Substitution by substitution: a minibinder for a GNAT family acetyltransferase

The target is a GNAT family N-acetyltransferase from Alphaproteobacteria, possibly one domain of a larger protein: MQITRWTADDLTAHRDALAEILHACVHAGASVGFVLPHPMTEARAFWDNLKQPIKAGERALFVATQDNRPVGTAQLVMATPANQPHRAEVSKVLVHPDARRQGIARALMQTLETHARAHGKTLLTLDTRTGDVAEPLYTALGFQTAGVIPGYCLSPDHRTLDATTYMYKSLA

The starting design is an 80-residue minibinder: MKKKFKLEEVSDEPEASEEILEYVEEVLEEFKSKGYTEPKTYRAPFGDIRVYYVSAGDLFVIVQRDSGPIHIFKVEELEQ

The two are predicted to dock like this:
Amino acid sequence: MQITRWTADDLTAHRDALAEILHACVHAGASVGFVLPHPMTEARAFWDNLKQPIKAGERALFVATQDNRPVGTAQLVMATPANQPHRAEVSKVLVHPDARRQGIARALMQTLETHARAHGKTLLTLDTRTGDVAEPLYTALGFQTAGVIPGYCLSPDHRTLDATTYMYKSLA
Amino acid sequence: MKKKFKLEEVSDEPEASEEILEYVEEVLEEFKSKGYTEPKTYRAPFGDIRVYYVSAGDLFVIVQRDSGPIHIFKVEELEQ
């Protein structure tokens, strides 16, 4: 398993494989900004819309590959308001359901942190659905809970409004 | 003695060894018998075992090894 930072050209060349990861995660119940129905055309459009931000350096995309196949992703949002040049946001930490249980999520987060430090970031922020297994993972990686917002996001099946937990990690 | 806890490994890691599970159960017995509600960290030969309640009220155990996998267990108490 390798983790590398992808360019916009890499994204273009492998867009359908990335769409499969997002599509599979949403259908497995992940709360990553989408609700059902989530057709493959929507998953493809998500990645197509990231080409320009990545080319512009506004987002860094990291992809885990096994046997030259993408199996996980994570993003670091580098473009922040002018009064937050030190902050980056962690987004779209995804591991294909068929590739879980191999330490991929931990490795992606460690890679993101290394990249953030190398680029002068001293604060990482994120939010994750309250009660998701990602919450204790981020705690283990040194993130602290800033707070919980109830009724934050619609569940993928439209049945509930779920809380989110905001977390941060100081890199200073 | 009956098992007091059901451990569901929810981490994105290979399955934890039986040795790790034995230490986790011992730590959970201590944590619960003392009535702790605040996070507690216990030292084991392979690393630290942290026990705490997440914001949703569920009880979790993090096994932070000195290197390698981070095992995360969701805890269910059996027979009250």

The site has two neighboring parts. One is a target loop that runs through Arg101, Gln102 and Gly103 into a helix beginning with Ile104, Ala105 and Arg106. The binder meets it with residues 9 to 14, the end of its first strand and the loop that follows. The other is a target helix bearing Glu135, Pro136, Leu137, Thr139 and Ala140, which lies against the binder's third, fourth and fifth strands. Throughout, residues numbered up to 80 are the binder's, and higher numbers are the target's.

Every structure here is a model, and every statement about binding is a prediction drawn from that model, with nothing measured. Each variant is built on the running best and compared with it.

The first variant, Glu9→Trp/Glu13→Tyr, comes out far behind in the prediction. In the starting design, binder Glu9 forms a salt bridge with target Arg101, and Glu13 forms one with Arg106. With aromatics in their place, the model cannot settle on how the two proteins fit together. Lost charge pairing is a likely cause, though this variant cannot divide the blame between the two positions.

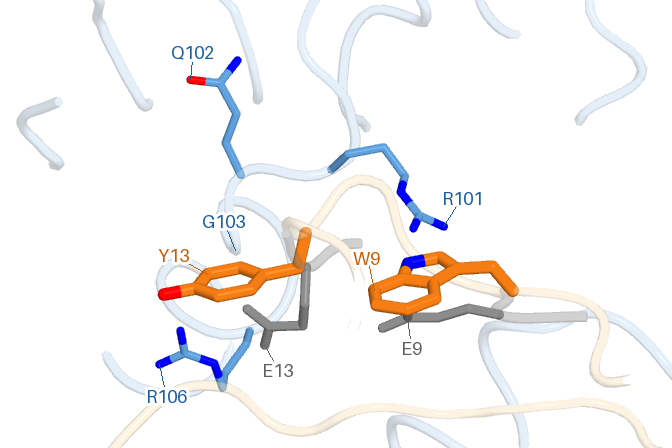
Glu9→Trp/Glu13→Tyr, laid onto the earlier design's pose near target Arg101 and Arg106, with old side chains in gray, new ones in orange and target residues in blue. Each close-up shows one of several predicted models, with close polar atoms joined by dashes; the text follows the consensus of the predictions, so the two can differ.

With Arg50→Gln, computed binding goes down. The arginine, on the binder's third strand, only grazes target Thr139, and the glutamine makes no lasting contact. So small a change in contacts does not readily explain the drop.

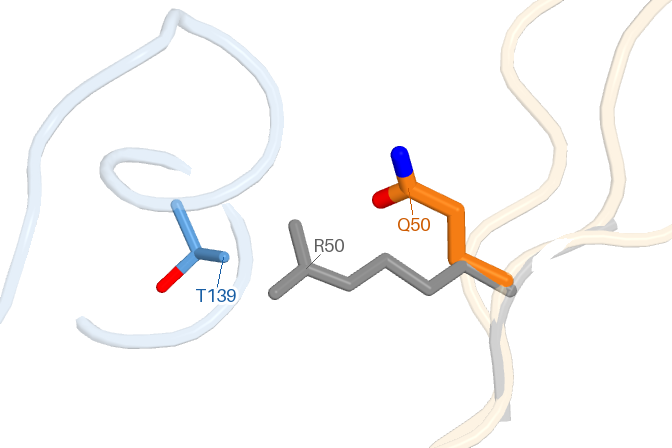
Arg50→Gln beside target Thr139.

Ile70→Gln is strongly disfavored by the calculation. From the fifth strand, the isoleucine rests against target Arg106 and Ala140, spanning the two parts of the site. The glutamine version has no reliable placement, which suggests that a polar amide is a poor replacement for hydrocarbon in this spot.

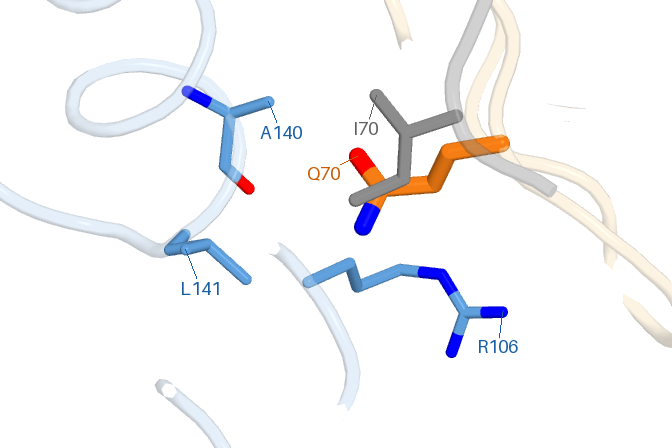
Ile70→Gln with target Arg106, Ala140 and Leu141.

Asp12→Val makes the design much less likely to bind, by the model. The aspartate's side chain hydrogen-bonds to the backbone of target Arg101, Ile104 and Ala105, while its own backbone pairs with Gln102 and Gly103. The start of a helix exposes backbone NH groups and is a classic seat for a carboxylate. Valine cannot accept those bonds, which probably explains why no convincing complex emerges.

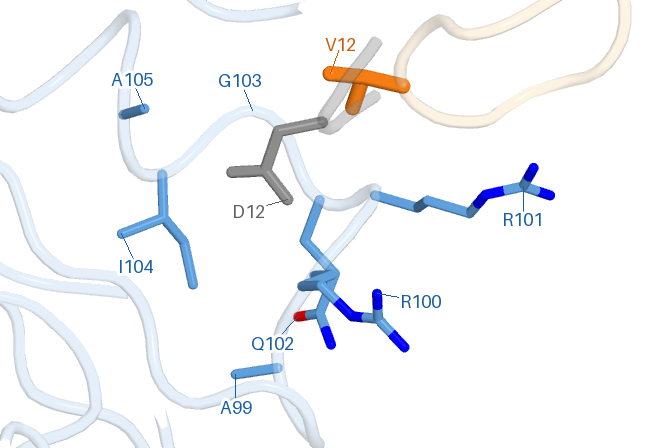
Asp12→Val and the target stretch from Ala99 to Ala105.

Computed binding falls sharply for Val10→Phe/Phe60→Tyr. Binder Val10 touches target Val133, and Phe60 lies against Pro136, both nonpolar pairings. One substitution adds a large ring and the other a hydroxyl, and the binder's position becomes uncertain. Either crowding or a buried polar group could be responsible.

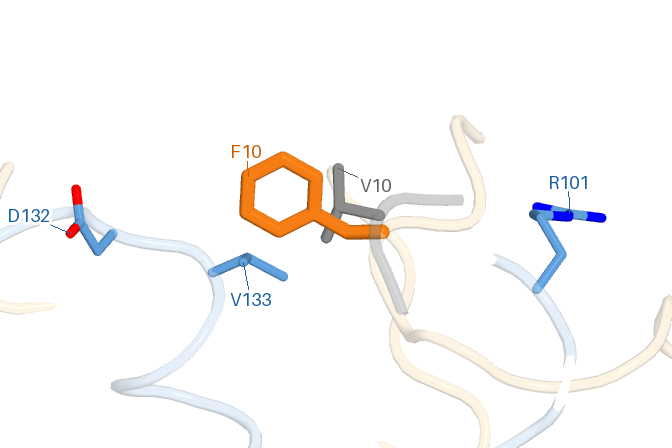
Val10→Phe near target Arg101, Asp132 and Val133.

Ile62→Arg lands far behind in the prediction. This fourth-strand isoleucine sits against target Pro136, Thr139 and Ala140, in the middle of the helix face. Arginine brings a long, charged side chain to a largely nonpolar patch, a plausible reason that the model finds no dependable way to dock it.

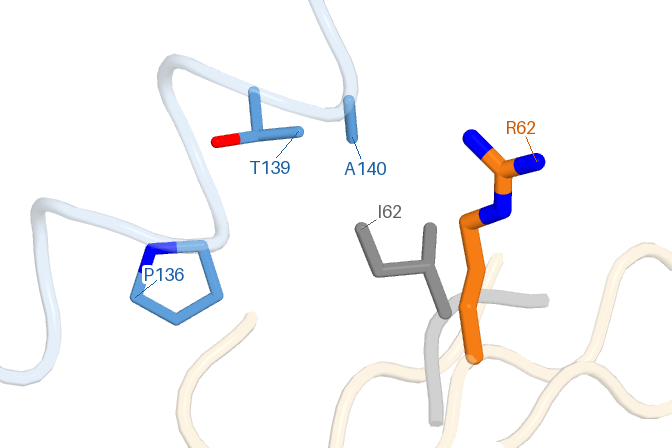
Ile62→Arg facing target Pro136, Thr139 and Ala140.

The calculation strongly disfavors Gly68→Ala. The glycine, in a binder loop, only brushes target Arg106, yet one added methyl group leaves the whole arrangement in doubt. The contacts do not explain this. The loop may need a backbone shape that glycine adopts most easily, or there may be no room for a side chain.

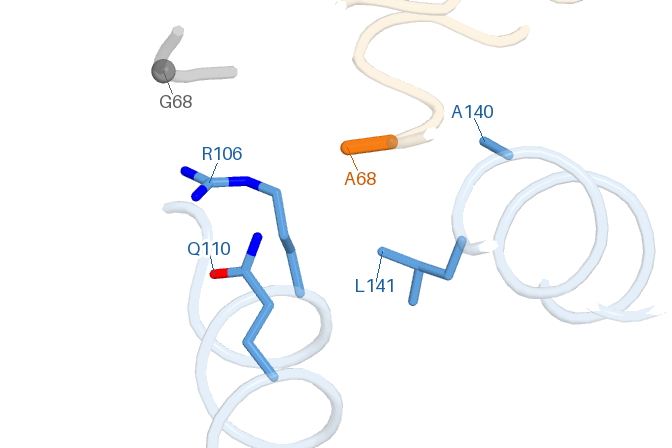
Gly68→Ala, laid onto the earlier design's pose, with target Arg106, Gln110, Ala140 and Leu141.

Val54→Met comes out ahead in the prediction and becomes the running best. On the third strand, valine hardly reaches target Glu135, whereas methionine lies along Glu135, Pro136 and Thr139. Next door, binder Ser55 gains a hydrogen bond to target Thr165. The longer, flexible side chain appears to fill space that valine leaves open.

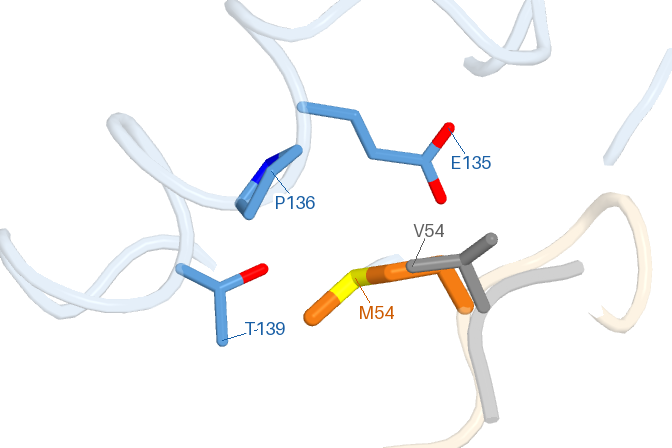
Val54→Met against target Glu135, Pro136 and Thr139.

With Val51→Pro/Gln64→Lys, computed binding goes up, and both substitutions are carried forward. Position 51 has no regular contact with the target before or after, and Lys64 keeps the hydrogen bond that glutamine makes to the backbone of target Ala140. Binder Ser55 now also nestles against Thr165. These modest changes do not clearly account for the gain, and neither substitution can take the credit alone.

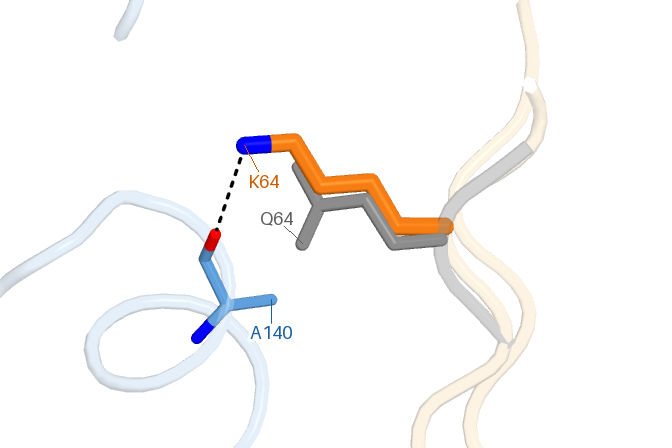
Gln64→Lys beside target Ala140.

Ser55→Met/Ala56→Ser is much less likely to bind, by the model. In this binder loop, Ser55 hydrogen-bonds to target Glu135 and Thr165. Methionine gives up those bonds and touches Val148 instead. Position 56 loses its faint contact with Thr130 and Gly131, and binder Met54 slips off Thr139. The missing hydroxyl at 55 is a reasonable suspect, but the change at 56 may contribute.

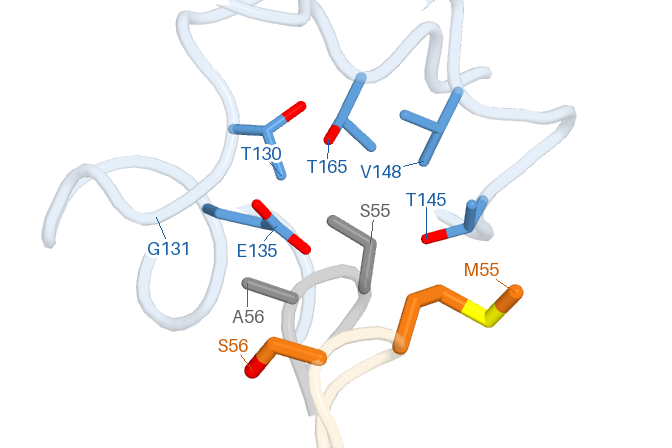
Ser55→Met/Ala56→Ser among target Thr130, Gly131, Glu135, Val148 and Thr165.

Glu9→Leu sends computed binding down steeply. Leucine still leans on target Arg101, but the salt bridge and the backbone hydrogen bond are gone. The far side of the interface shifts too: binder Tyr52 picks up Pro136 and Met54 picks up Gly131, while Met54 loses Thr139 and Ser55 loses Thr165. Nonpolar contact with the arginine seems to be no substitute for pairing with its charge.

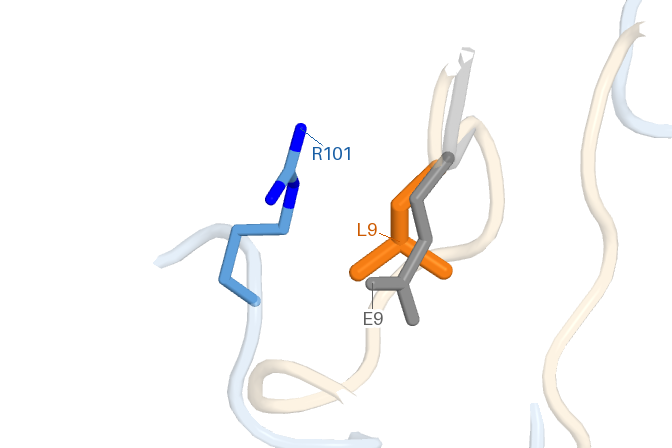
Glu9→Leu next to target Arg101.

Ile72→Val comes out behind in the prediction. The fifth-strand isoleucine covers target Pro136 and Leu137. Valine, one carbon smaller, reaches only Pro136, so the cost probably reflects a less complete fit against the helix.

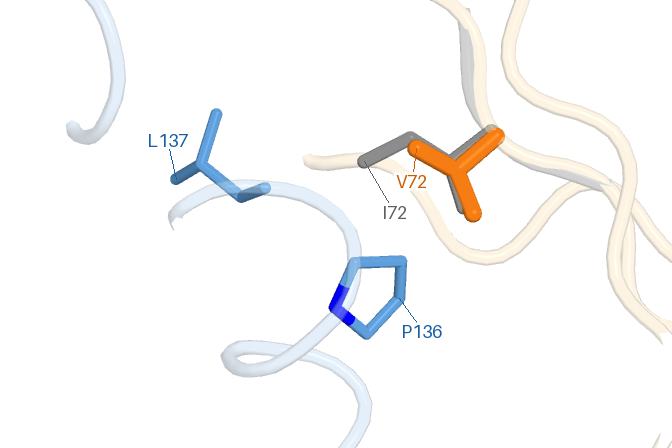
Ile72→Val with target Pro136 and Leu137.

Pro69→Ser is disfavored by the calculation. Both residues merely skim target Arg106, and the visible difference lies elsewhere, where binder Ser55 no longer rests against Thr165. Proline may help hold the loop leading into Ile70 in shape, though the local contacts offer no explanation.

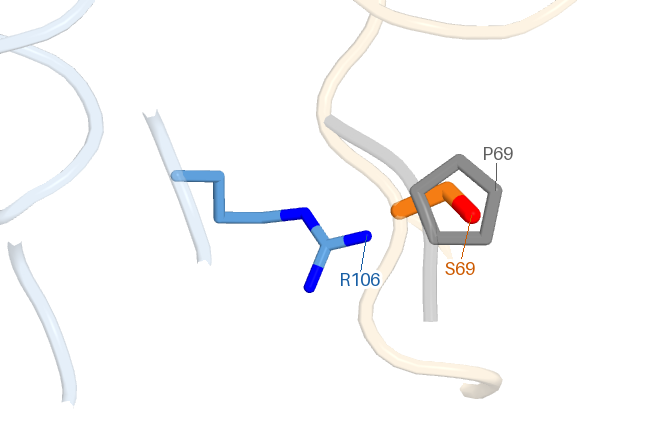
Pro69→Ser near target Arg106.

Glu13→Tyr, now on its own, falls far behind in the prediction. The tyrosine lies against target Gln102 and Gly103, giving up the salt bridge to Arg106 and the backbone hydrogen bond to Arg101. Its binder neighbors loosen as well, with Glu9, Asp12 and Pro14 losing close contact with Arg101, Ala105 and Gln102, respectively. The glutamate apparently helps seat this whole stretch, and replacing it is costly even without tryptophan at position 9.

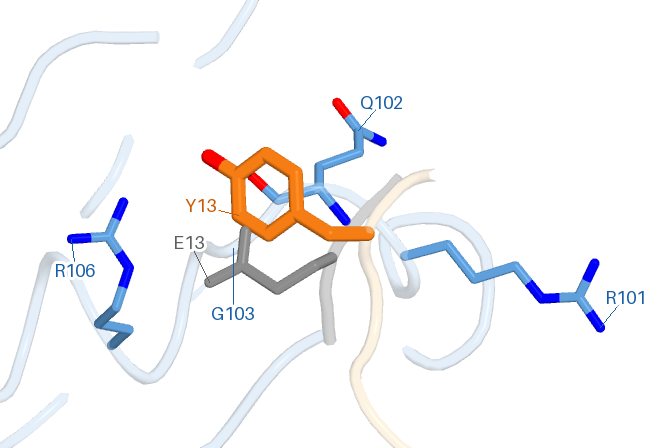
Glu13→Tyr with target Arg101, Gln102, Gly103 and Arg106.

For Glu15→Asp/Ile62→Phe, the model makes binding much less likely. Glu15 is a loop residue at the fringe of target Arg101, while Ile62 is pressed against Pro136, Thr139 and Ala140. The variant yields no trustworthy complex. A ring too bulky for position 62 would fit with the earlier arginine result, although the shorter acid at 15 cannot be ruled out.

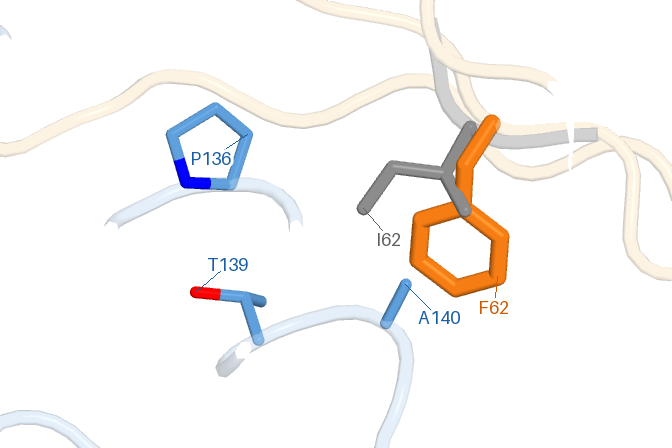
Ile62→Phe facing target Pro136, Thr139 and Ala140.

Computed binding goes down with Glu15→Leu/Ser55→Thr, even though both new side chains add contact. Leu15 settles against target Arg101. Thr55 keeps the hydrogen bonds to Glu135 and Thr165 and lies against Glu135, Thr145 and Val148, while binder Tyr52 gains a hydrogen bond to Thr139. However, Glu9 loses its salt bridge to Arg101, and Glu13 its backbone bond to the same residue. Those losses may outweigh the gains, but they cannot be pinned on one substitution.

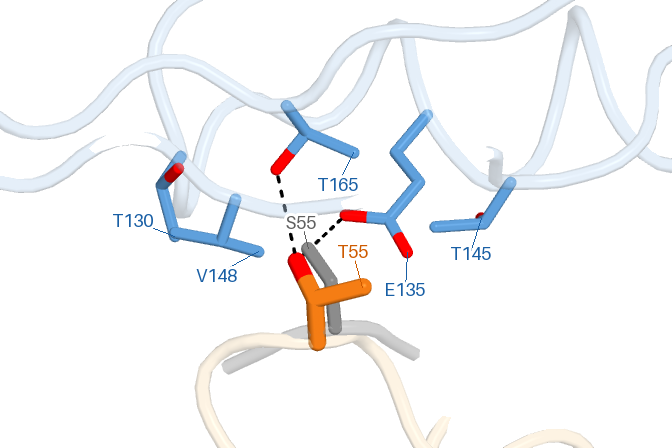
Ser55→Thr among target Thr130, Glu135, Thr145, Val148 and Thr165.

Ile72→Trp is less likely to bind, by the model. Tryptophan keeps the contacts with target Pro136 and Leu137 and adds a hydrogen bond to the backbone of Val133. Meanwhile binder Ile70 comes away from Leu141, and Glu13 loses its backbone bond to Arg101. The large ring may nudge the binder out of place. With valine also behind, position 72 seems sensitive to size in both directions.

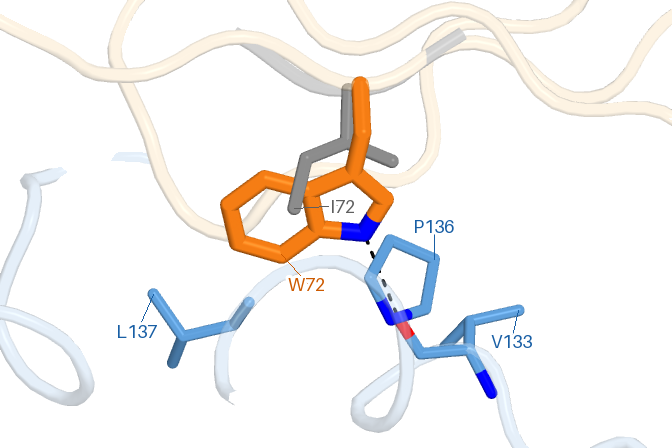
Ile72→Trp with target Val133, Pro136 and Leu137.

Tyr52→Gln is favored by the calculation and becomes the running best. The third-strand tyrosine lies against target Thr139, while glutamine makes only glancing contact with it. The contacts do not explain the improvement, although a smaller, more flexible residue might let the neighboring side chains settle more comfortably.

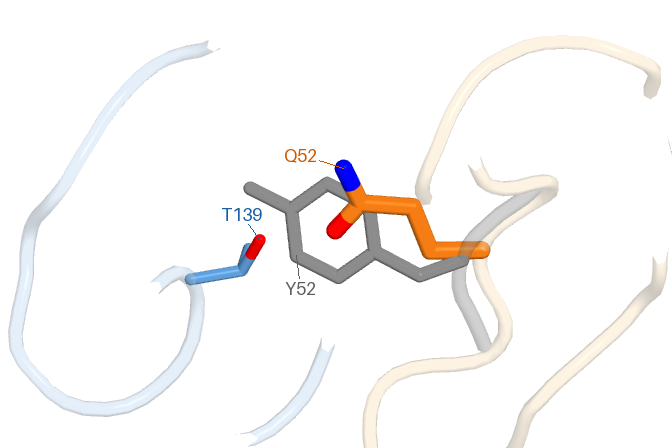
Tyr52→Gln beside target Thr139.

That variant is the best overall. It carries Val51→Pro/Tyr52→Gln/Val54→Met/Gln64→Lys, has a confidently modeled interface, and comes out far ahead of the starting design in the prediction.

Its sequence is: MKKKFKLEEVSDEPEASEEILEYVEEVLEEFKSKGYTEPKTYRAPFGDIRPQYMSAGDLFVIVKRDSGPIHIFKVEELEQ

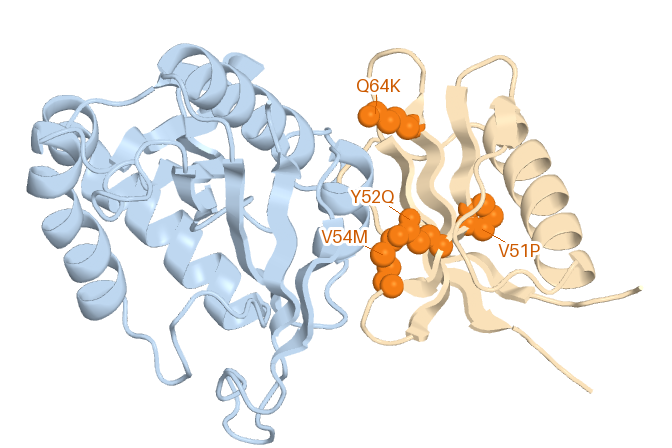
The whole final complex, with the target in pale blue, the binder in pale orange and the side chains that differ from the start as orange spheres.

For this target, the predictions favor a binder that pairs an acidic loop with a closely fitted nonpolar face. The acidic part needs aspartate at binder position 12 to engage the target backbone from Arg101 to Ala105, with glutamates at 9 and 13 to meet Arg101 and Arg106. Against the target helix, they favor isoleucine at 62, 70 and 72 and the longer reach of methionine at 54, with Val10 and Phe60 retained alongside. At the edges, the best design keeps a small hydroxyl at 55 for Glu135 and Thr165 and a hydrogen-bond donor at 64 for the backbone of Ala140. Glutamine is preferred to tyrosine at 52, and Arg50, Gly68 and Pro69 are worth keeping despite their light contact. Pro51 and Lys64 are supported only as a pair.

The predictions argue against trading the acids at 9, 12 and 13 for nonpolar or aromatic residues, putting charged or polar groups at 62 or 70, and making position 72 much larger or even a little smaller. They also warn against counting on added contact, since variants that gain it while loosening the hold on target Arg101 come out behind.